Nanobody Recognition of an XRE-Family Helix-Turn-Helix Domain

The surface covered by this nanobody combined helices and loops, with hydrophobic side chains set among several acidic ones. It belonged to the helix-turn-helix domain of an XRE-family DNA-binding transcriptional regulator from Romboutsia. All structures and binding effects described here were computed, and none was measured.

Target: MTKELRKLRTDFDYTQSDLAELLGLKQTSSYSRKENGKVAFSIEEVKKLKQIFKLSTEDVVKIFLN

Starting nanobody: QVQLVESGGGVVQAGGSLRLSCAASGSDFTVLKMAWYRQAPGNVRRLVAAIGRIRGRTNYEDSVRGRFTISRDNAENTVSLQMNSLKPEDTAIYYCNVRVYRGGSLRADESWGQGTQVTVSS

Co-folded model of the target and the binder:
């Protein structure tokens, strides 16, 4: 969930701004709202996060479909 | 399984320099934070320096700031510690520490090297 994603991002040494850029979001606040659970990630964004963090299918389920 | 191979320790005169190196080998993991710790006789193991994966932000113990430089090579999964202006109080066993990520666990695991002795004589 939100805590898992935040920990994963910080462990990989990404800022929220880094992930906003990698997902094609124009503002860091757009990413921040998604990471905090205020706005859902799109399917395309989840696919990108899977590649960025090298997540297994099981990891994706645990993080995003919880 | 991550294997850590440390090198570069030894005996050096005060004011001298040493370069420690640690390579992480293995498969099916991403190396995250890398760090050096040290343990002087009679003391607990303490952080000396750490470096992040992407932005390479560094963190140093106050007593080594300006004298030691941590760096990493992500292509070789290697972390190095350049130690300049060495003092007798830098004498310790130095340990490589890495955090690694493996898919399916959602947590980073920690791995330690065996340690390498650094002795600074006056």
């Amino acid at each position: 969930m939100t805590k898992e994603l935040r920990k994963l991002r910080t462990d990989f040494d990404y800022t929220q701004s880094d992930l906003a850029e990698l997902l094609g979001l124009k503002q860091t606040s757009s990413y921040s709202r998604k990471e905090n659970g205020k706005v859902a990630f799109s399917i395309e964004e989840v696919k990108k996060l899977k590649q960025i963090f090298k997540l297994s299918t099981e990891d994706v389920v645990k993080i995003f479909l919880n | 399984q991550v294997q850590l191979v440390e090198s570069g320790g030894g005996v050096v005169q005060a004011g001298g320099s040493l370069r420690l190196s640690c390579a992480a080998s293995g498969s099916d993991f991403t190396v995250l934070k890398m760090a050096w710790y040290r343990q002087a006789p009679g003391n607990v193991r303490r952080l000396v320096a750490a470096i992040g994966r992407i932005r390479g932000r560094t963190n140093y113990e106050d007593s080594v700031r300006g004298r030691f430089t941590i760096s990493r090579d992500n292509a070789e999964n290697t972390v190095s510690l350049q130690m300049n202006s060495l003092k007798p109080e830098d004498t310790a066993i130095y340990y490589c520490n890495v955090r690694v990520y493996r898919g399916g666990s959602l947590r980073a695991d920690e791995s330690w090297g065996q340690g390498t002795q650094v002795t600074v004589s006056s």

Residues are numbered sequentially along each chain, without an antibody numbering scheme. Initially, the nanobody's CDR1 lay against target Asp11 and Phe12, CDR2 followed the stretch from Phe12 to Asp18, and CDR3 reached Leu8, Phe12, Asp59, Lys62 and Ile63. Each mutant was made from the best design so far, called the baseline, and compared with it. All replacements were in the nanobody.

1. The first mutant combined L32F in CDR1 with Y101F in CDR3. Leu32 had rested against target Asp11 and Phe12, while Tyr101 had touched Leu8 and Phe12 and hydrogen-bonded to Asp59. The pair weakened predicted binding. No reliable complex emerged, so the added bulk at 32 could not be separated from the missing hydroxyl at 101.

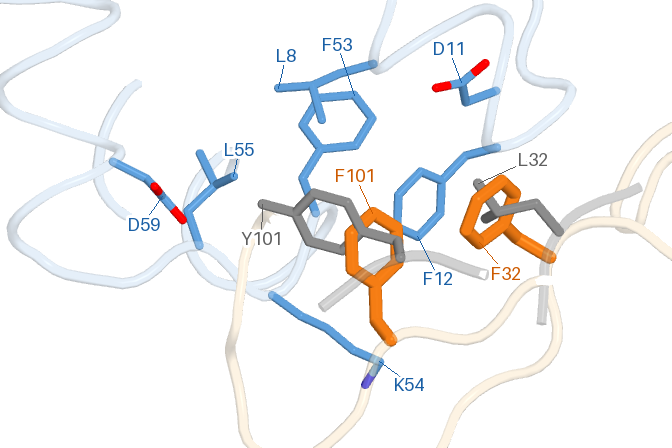
L32F and Y101F near target Leu8, Asp11, Phe12 and Asp59, with old side chains gray, new ones orange and target residues blue. Each close-up shows one of several predicted models, with close polar atoms joined by dashes; the discussion ignores those that don't recur across predictions.

2. D109T replaced a CDR3 aspartate that had no persistent contact with the target. Introducing it left predicted affinity about the same, and it was not kept. The threonine also made no lasting contact, suggesting that this position lay outside the interface.

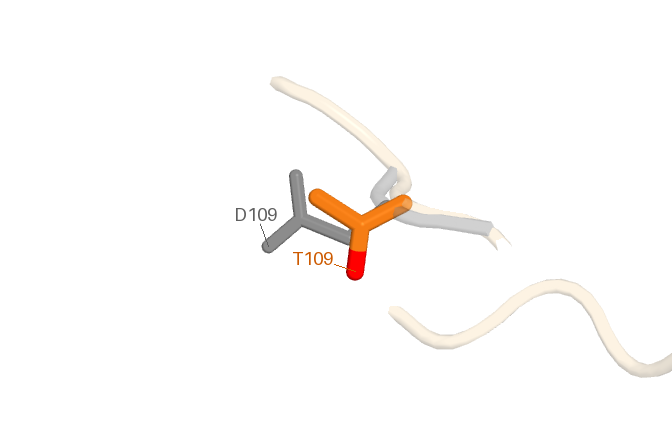
D109T, with no target residue near enough to be drawn.

3. Consider next L32E with R53L. Leu32 had touched target Asp11 and Phe12; Arg53, in CDR2, had touched Phe12 and made a backbone hydrogen bond to Asp13. The combination was predicted to hurt binding badly, and its placement on the target was uncertain. A carboxylate beside Asp11 could have been repelled, although this mutant alone could not assign the loss.

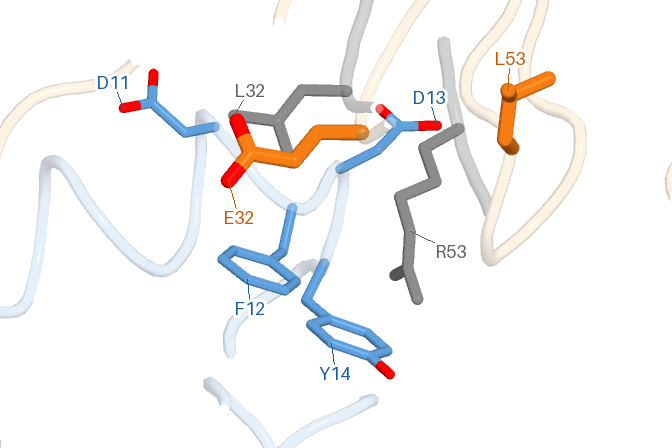
L32E and R53L beside target Asp11, Phe12, Asp13 and Tyr14.

4. R53L was then made singly, removing the arginine that met target Phe12 and Asp13. It left predicted binding essentially unchanged and was set aside. The leucine only grazed those residues, but nanobody Ile54 gained a main-chain hydrogen bond with Phe12, and Arg99 a salt bridge with Asp11, perhaps in compensation. This pointed to L32E as the main liability in the preceding pair.

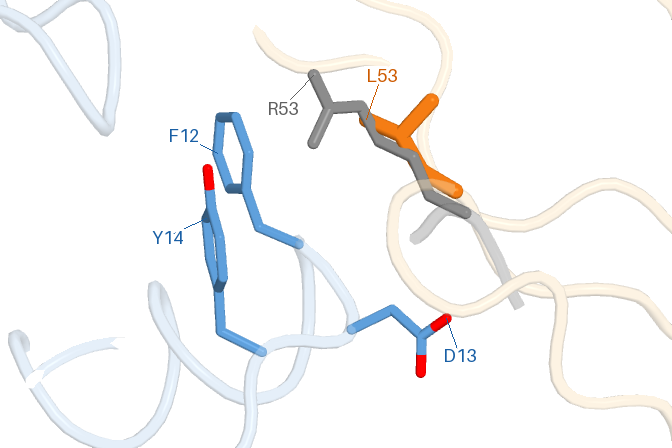
R53L beside target Phe12, Asp13 and Tyr14.

5. Y101A changed the tyrosine that lay against target Leu8 and Phe12 and bonded to Asp59. Introducing it lowered predicted affinity. The complex could not be modelled with confidence, but a methyl group probably covered too little of the hydrophobic patch, and it offered no side-chain hydrogen bond.

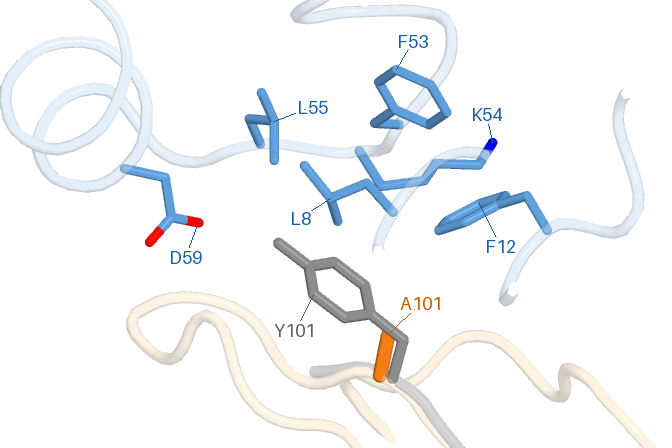
Y101A near target Leu8, Phe12 and Asp59.

6. Now take Y101W, at the same tyrosine contacting target Leu8, Phe12 and Asp59. It helped predicted binding and entered the baseline. Tryptophan kept both hydrophobic contacts and exchanged the Asp59 bond for hydrogen bonding to the backbone of target Phe53 and Lys54, while nanobody Thr30 lost contact with Phe12. The indole plausibly suited the site by combining a broad nonpolar face with a hydrogen-bond donor.

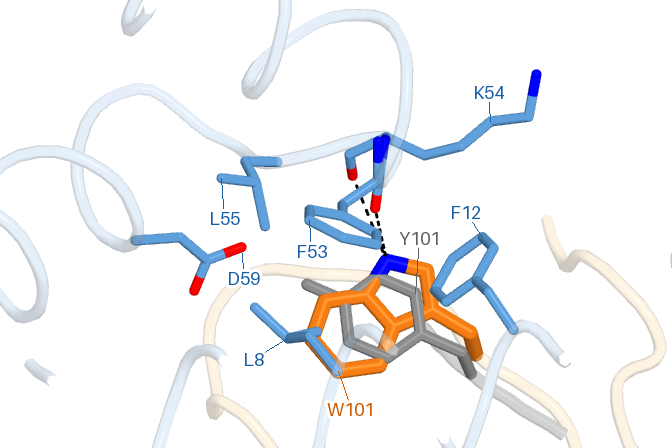
Y101W among target Leu8, Phe12, Phe53, Lys54 and Asp59.

7. The next mutant paired L32I with R57S. Leu32 had adjoined target Asp11 and Phe12, and Arg57, in CDR2, had formed a salt bridge with Asp13. Together the replacements weakened modelled binding. Ile32 retained the same neighbors, and Ser57 bonded to Asp13 through both backbone and side chain. Either the altered shape at 32 or the lost charge at 57 might have been responsible.

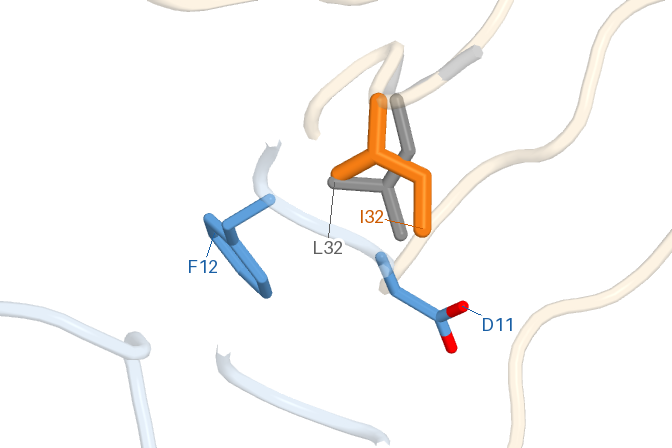
L32I beside target Asp11 and Phe12.

8. L32I was also made by itself, placing an isomer of leucine at the contact with target Asp11 and Phe12. Introducing it reduced predicted affinity. Both contacts survived, and nanobody Arg55 settled against Asp18, but Arg53 and Ile54 lost their backbone bonds to Asp13, and Ile54 its packing there. Branching nearer the main chain may have shifted how the neighboring CDR2 sat.

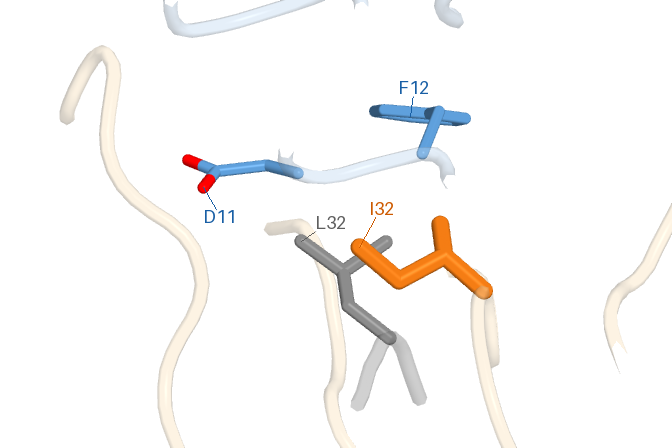
L32I as a single replacement, with target Asp11 and Phe12.

9. Turn now to R53Y with R57S. In this baseline, Arg53 had made a backbone hydrogen bond to target Asp13, and Arg57 a salt bridge to it. The pair helped predicted binding, and both were carried forward. Tyr53 kept the backbone bond and lay against Phe12, while Ser57 bonded to Asp13 through backbone and side chain. Nanobody Ile54 gave up its Asp13 bond for packing and a main-chain bond with Phe12. Closer enclosure of Phe12 was a plausible cause, but neither replacement was tested alone.

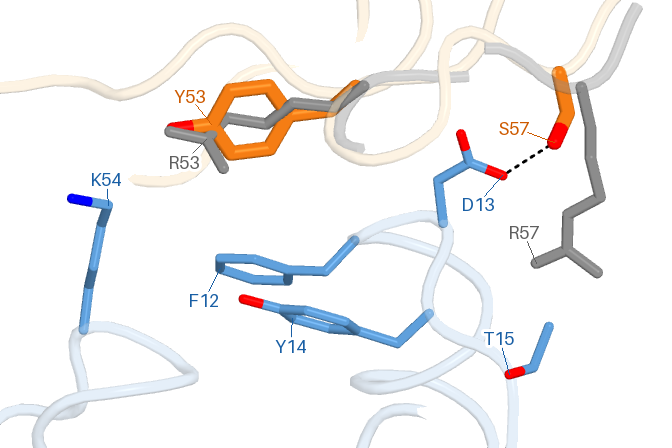
R53Y and R57S near target Phe12, Asp13, Tyr14, Thr15 and Lys54.

10. L32M and L106F altered two leucines, one touching target Asp11 and Phe12, the other, in CDR3, touching Asp59, Lys62 and Ile63. They greatly weakened predicted binding. No dependable arrangement was obtained, leaving open whether the flexible methionine, the bulkier ring or both fitted poorly.

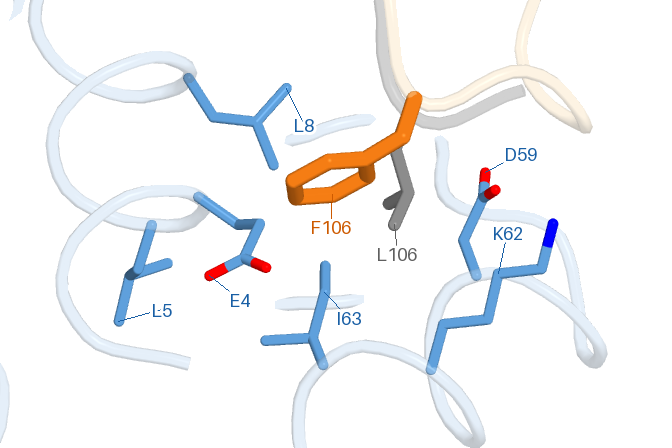
L106F near target Leu8, Asp59, Lys62 and Ile63.

11. L32G and Y53L changed two residues lying against target Phe12; Leu32 had also touched Asp11, and Tyr53 had made a backbone bond to Asp13. Introducing them sharply lowered predicted affinity and left the binding geometry unresolved. Removing one side chain and shrinking another probably uncovered Phe12, though their separate effects were unknown.

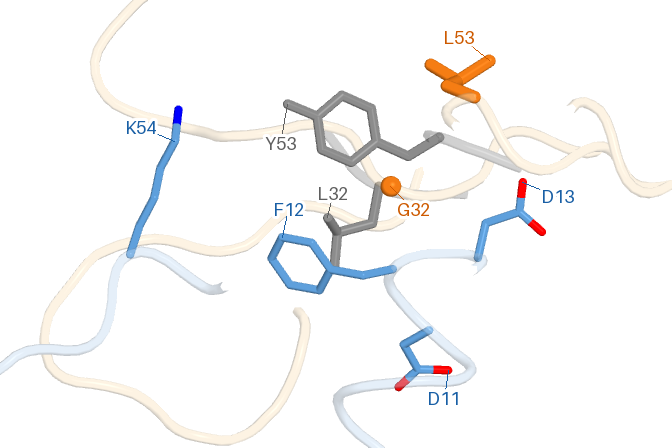
L32G and Y53L near target Asp11, Phe12, Asp13 and Lys54.

12. Consider L32I again, at the contact with target Asp11 and Phe12, now in the baseline carrying Tyr53 and Ser57. It hurt predicted binding. Isoleucine reached both residues, but nanobody Ile54 no longer rested against Phe12. A disturbance of CDR2 in two backgrounds suggested that shape at 32 mattered beyond its immediate contacts.

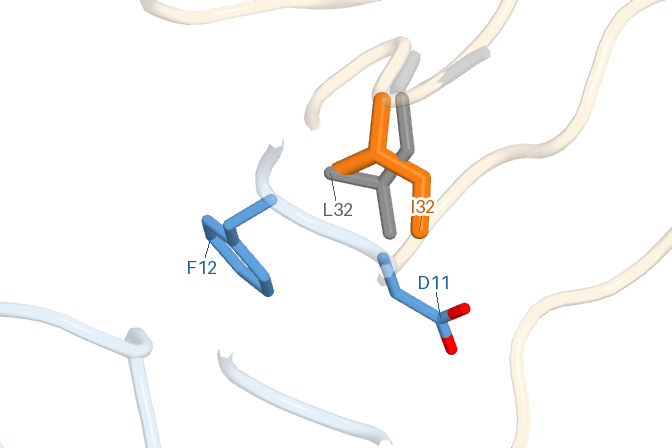
L32I with target Asp11 and Phe12.

13. L106I replaced the CDR3 leucine that lay against target Asp59, Lys62 and Ile63. It weakened computed binding. Isoleucine still touched Asp59 and Ile63 and added a backbone bond to Asp59, but lost Lys62. Leucine's more distant branch apparently spanned this helical surface better.

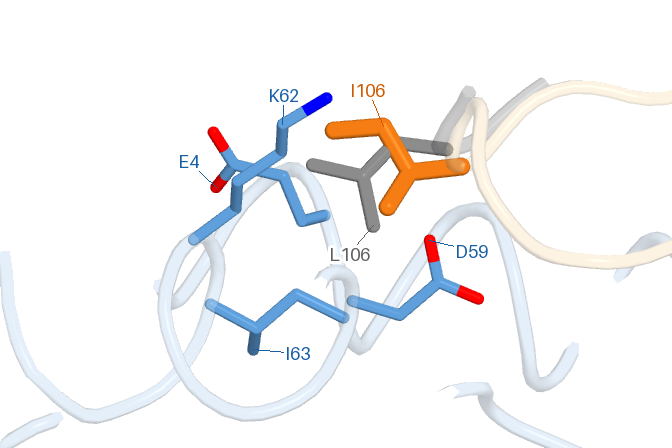
L106I near target Glu4, Asp59, Lys62 and Ile63.

14. I54Y changed a CDR2 residue that had touched target Phe12, Asp13 and Tyr14 and shared a main-chain bond with Phe12. Introducing it raised predicted affinity, and it joined the baseline. Tyrosine preserved that bond and the Asp13 and Tyr14 contacts, and traded packing against Phe12 for Asp18. Its longer reach may have outweighed the accompanying loss of nanobody Tyr53's backbone bond to Asp13.

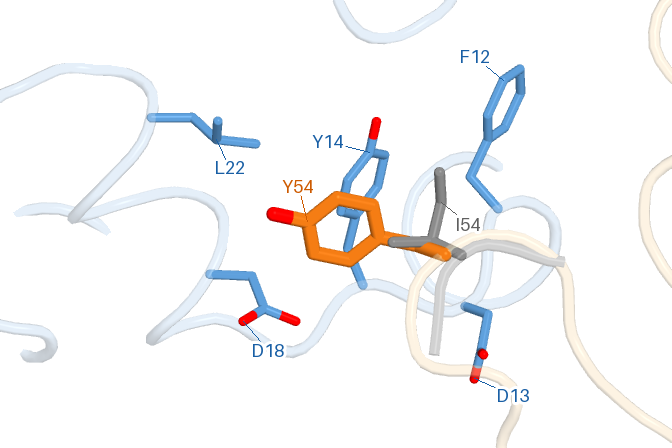
I54Y among target Phe12, Asp13, Tyr14, Asp18 and Leu22.

15. Next comes R107E, a charge reversal at a CDR3 arginine with no lasting target contact. It made little difference to predicted binding and was not retained. Glutamate formed a salt bridge with target Lys7, while nanobody Arg55 lost contact with Thr15. An ion pair at the rim may have gained little in competition with water.

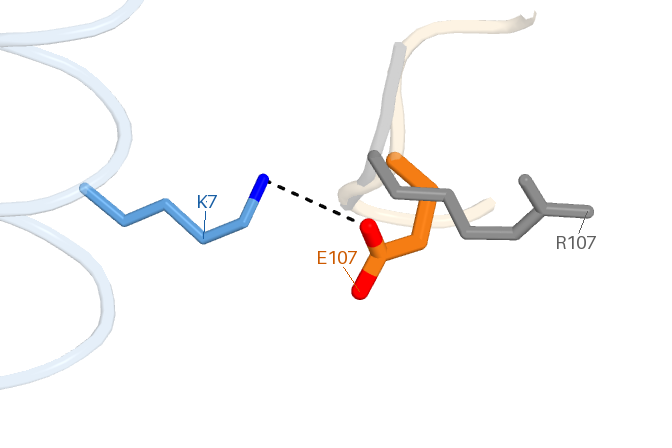
R107E beside target Lys7.

16. L32K put a positive charge in place of the leucine touching target Asp11 and Phe12. It greatly weakened predicted binding. Lysine kept both contacts and formed a salt bridge with Asp11, and nanobody Trp101 reached target Leu55. However, nanobody Arg99 came close to the like-charged target Lys7, and Arg55 lost Thr15. That repulsion, or the cost of partly burying a charge beside Phe12, may have exceeded any gain.

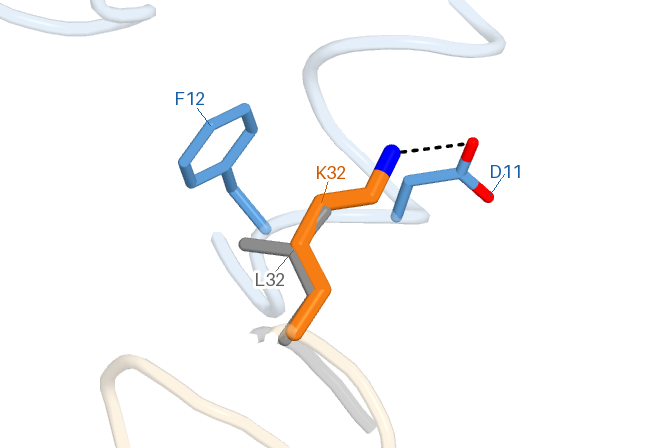
L32K beside target Asp11 and Phe12.

The best design overall was mutant 14, carrying R53Y, I54Y, R57S and Y101W. It was predicted to bind far better than the starting nanobody, with moderate confidence in the modelled interface.

Final nanobody: QVQLVESGGGVVQAGGSLRLSCAASGSDFTVLKMAWYRQAPGNVRRLVAAIGYYRGSTNYEDSVRGRFTISRDNAENTVSLQMNSLKPEDTAIYYCNVRVWRGGSLRADESWGQGTQVTVSS

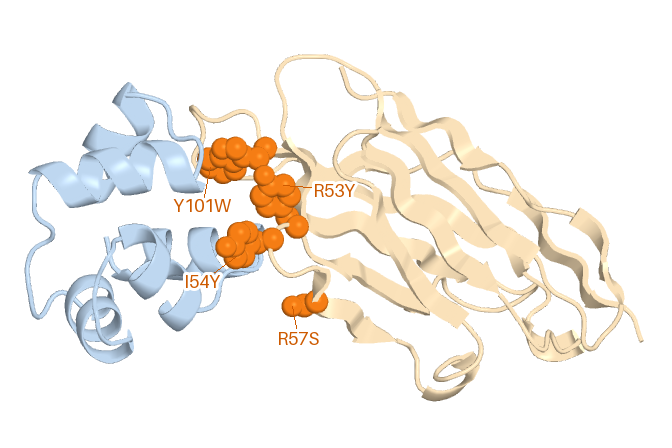
The final complex, with the target pale blue, the nanobody pale orange and side chains differing from the start as orange spheres.

The predictions favored a binder that surrounded target Phe12 with nonpolar side chains: leucine at 32, tyrosine at 53 and tryptophan at 101, the last also covering Leu8 and bonding to the target backbone. In CDR2, they favored tyrosine at 54, reaching Tyr14 and Asp18, and serine at 57 in combination with Tyr53. Nanobody Arg55, Gly56 and Ser57 hydrogen-bonded to Asp13, and Arg55 paired with Asp18, although positions 55 and 56 were never varied. In CDR3, leucine was preferred to isoleucine at 106, against Asp59, Lys62 and Ile63.

The predictions disfavored a small side chain at 101 and every mutant that replaced Leu32, whether with a charge or with a close isomer. Changes at 107 and 109 offered little. On this acidic surface, fit around the hydrophobic residues appeared to count for more than additional salt bridges.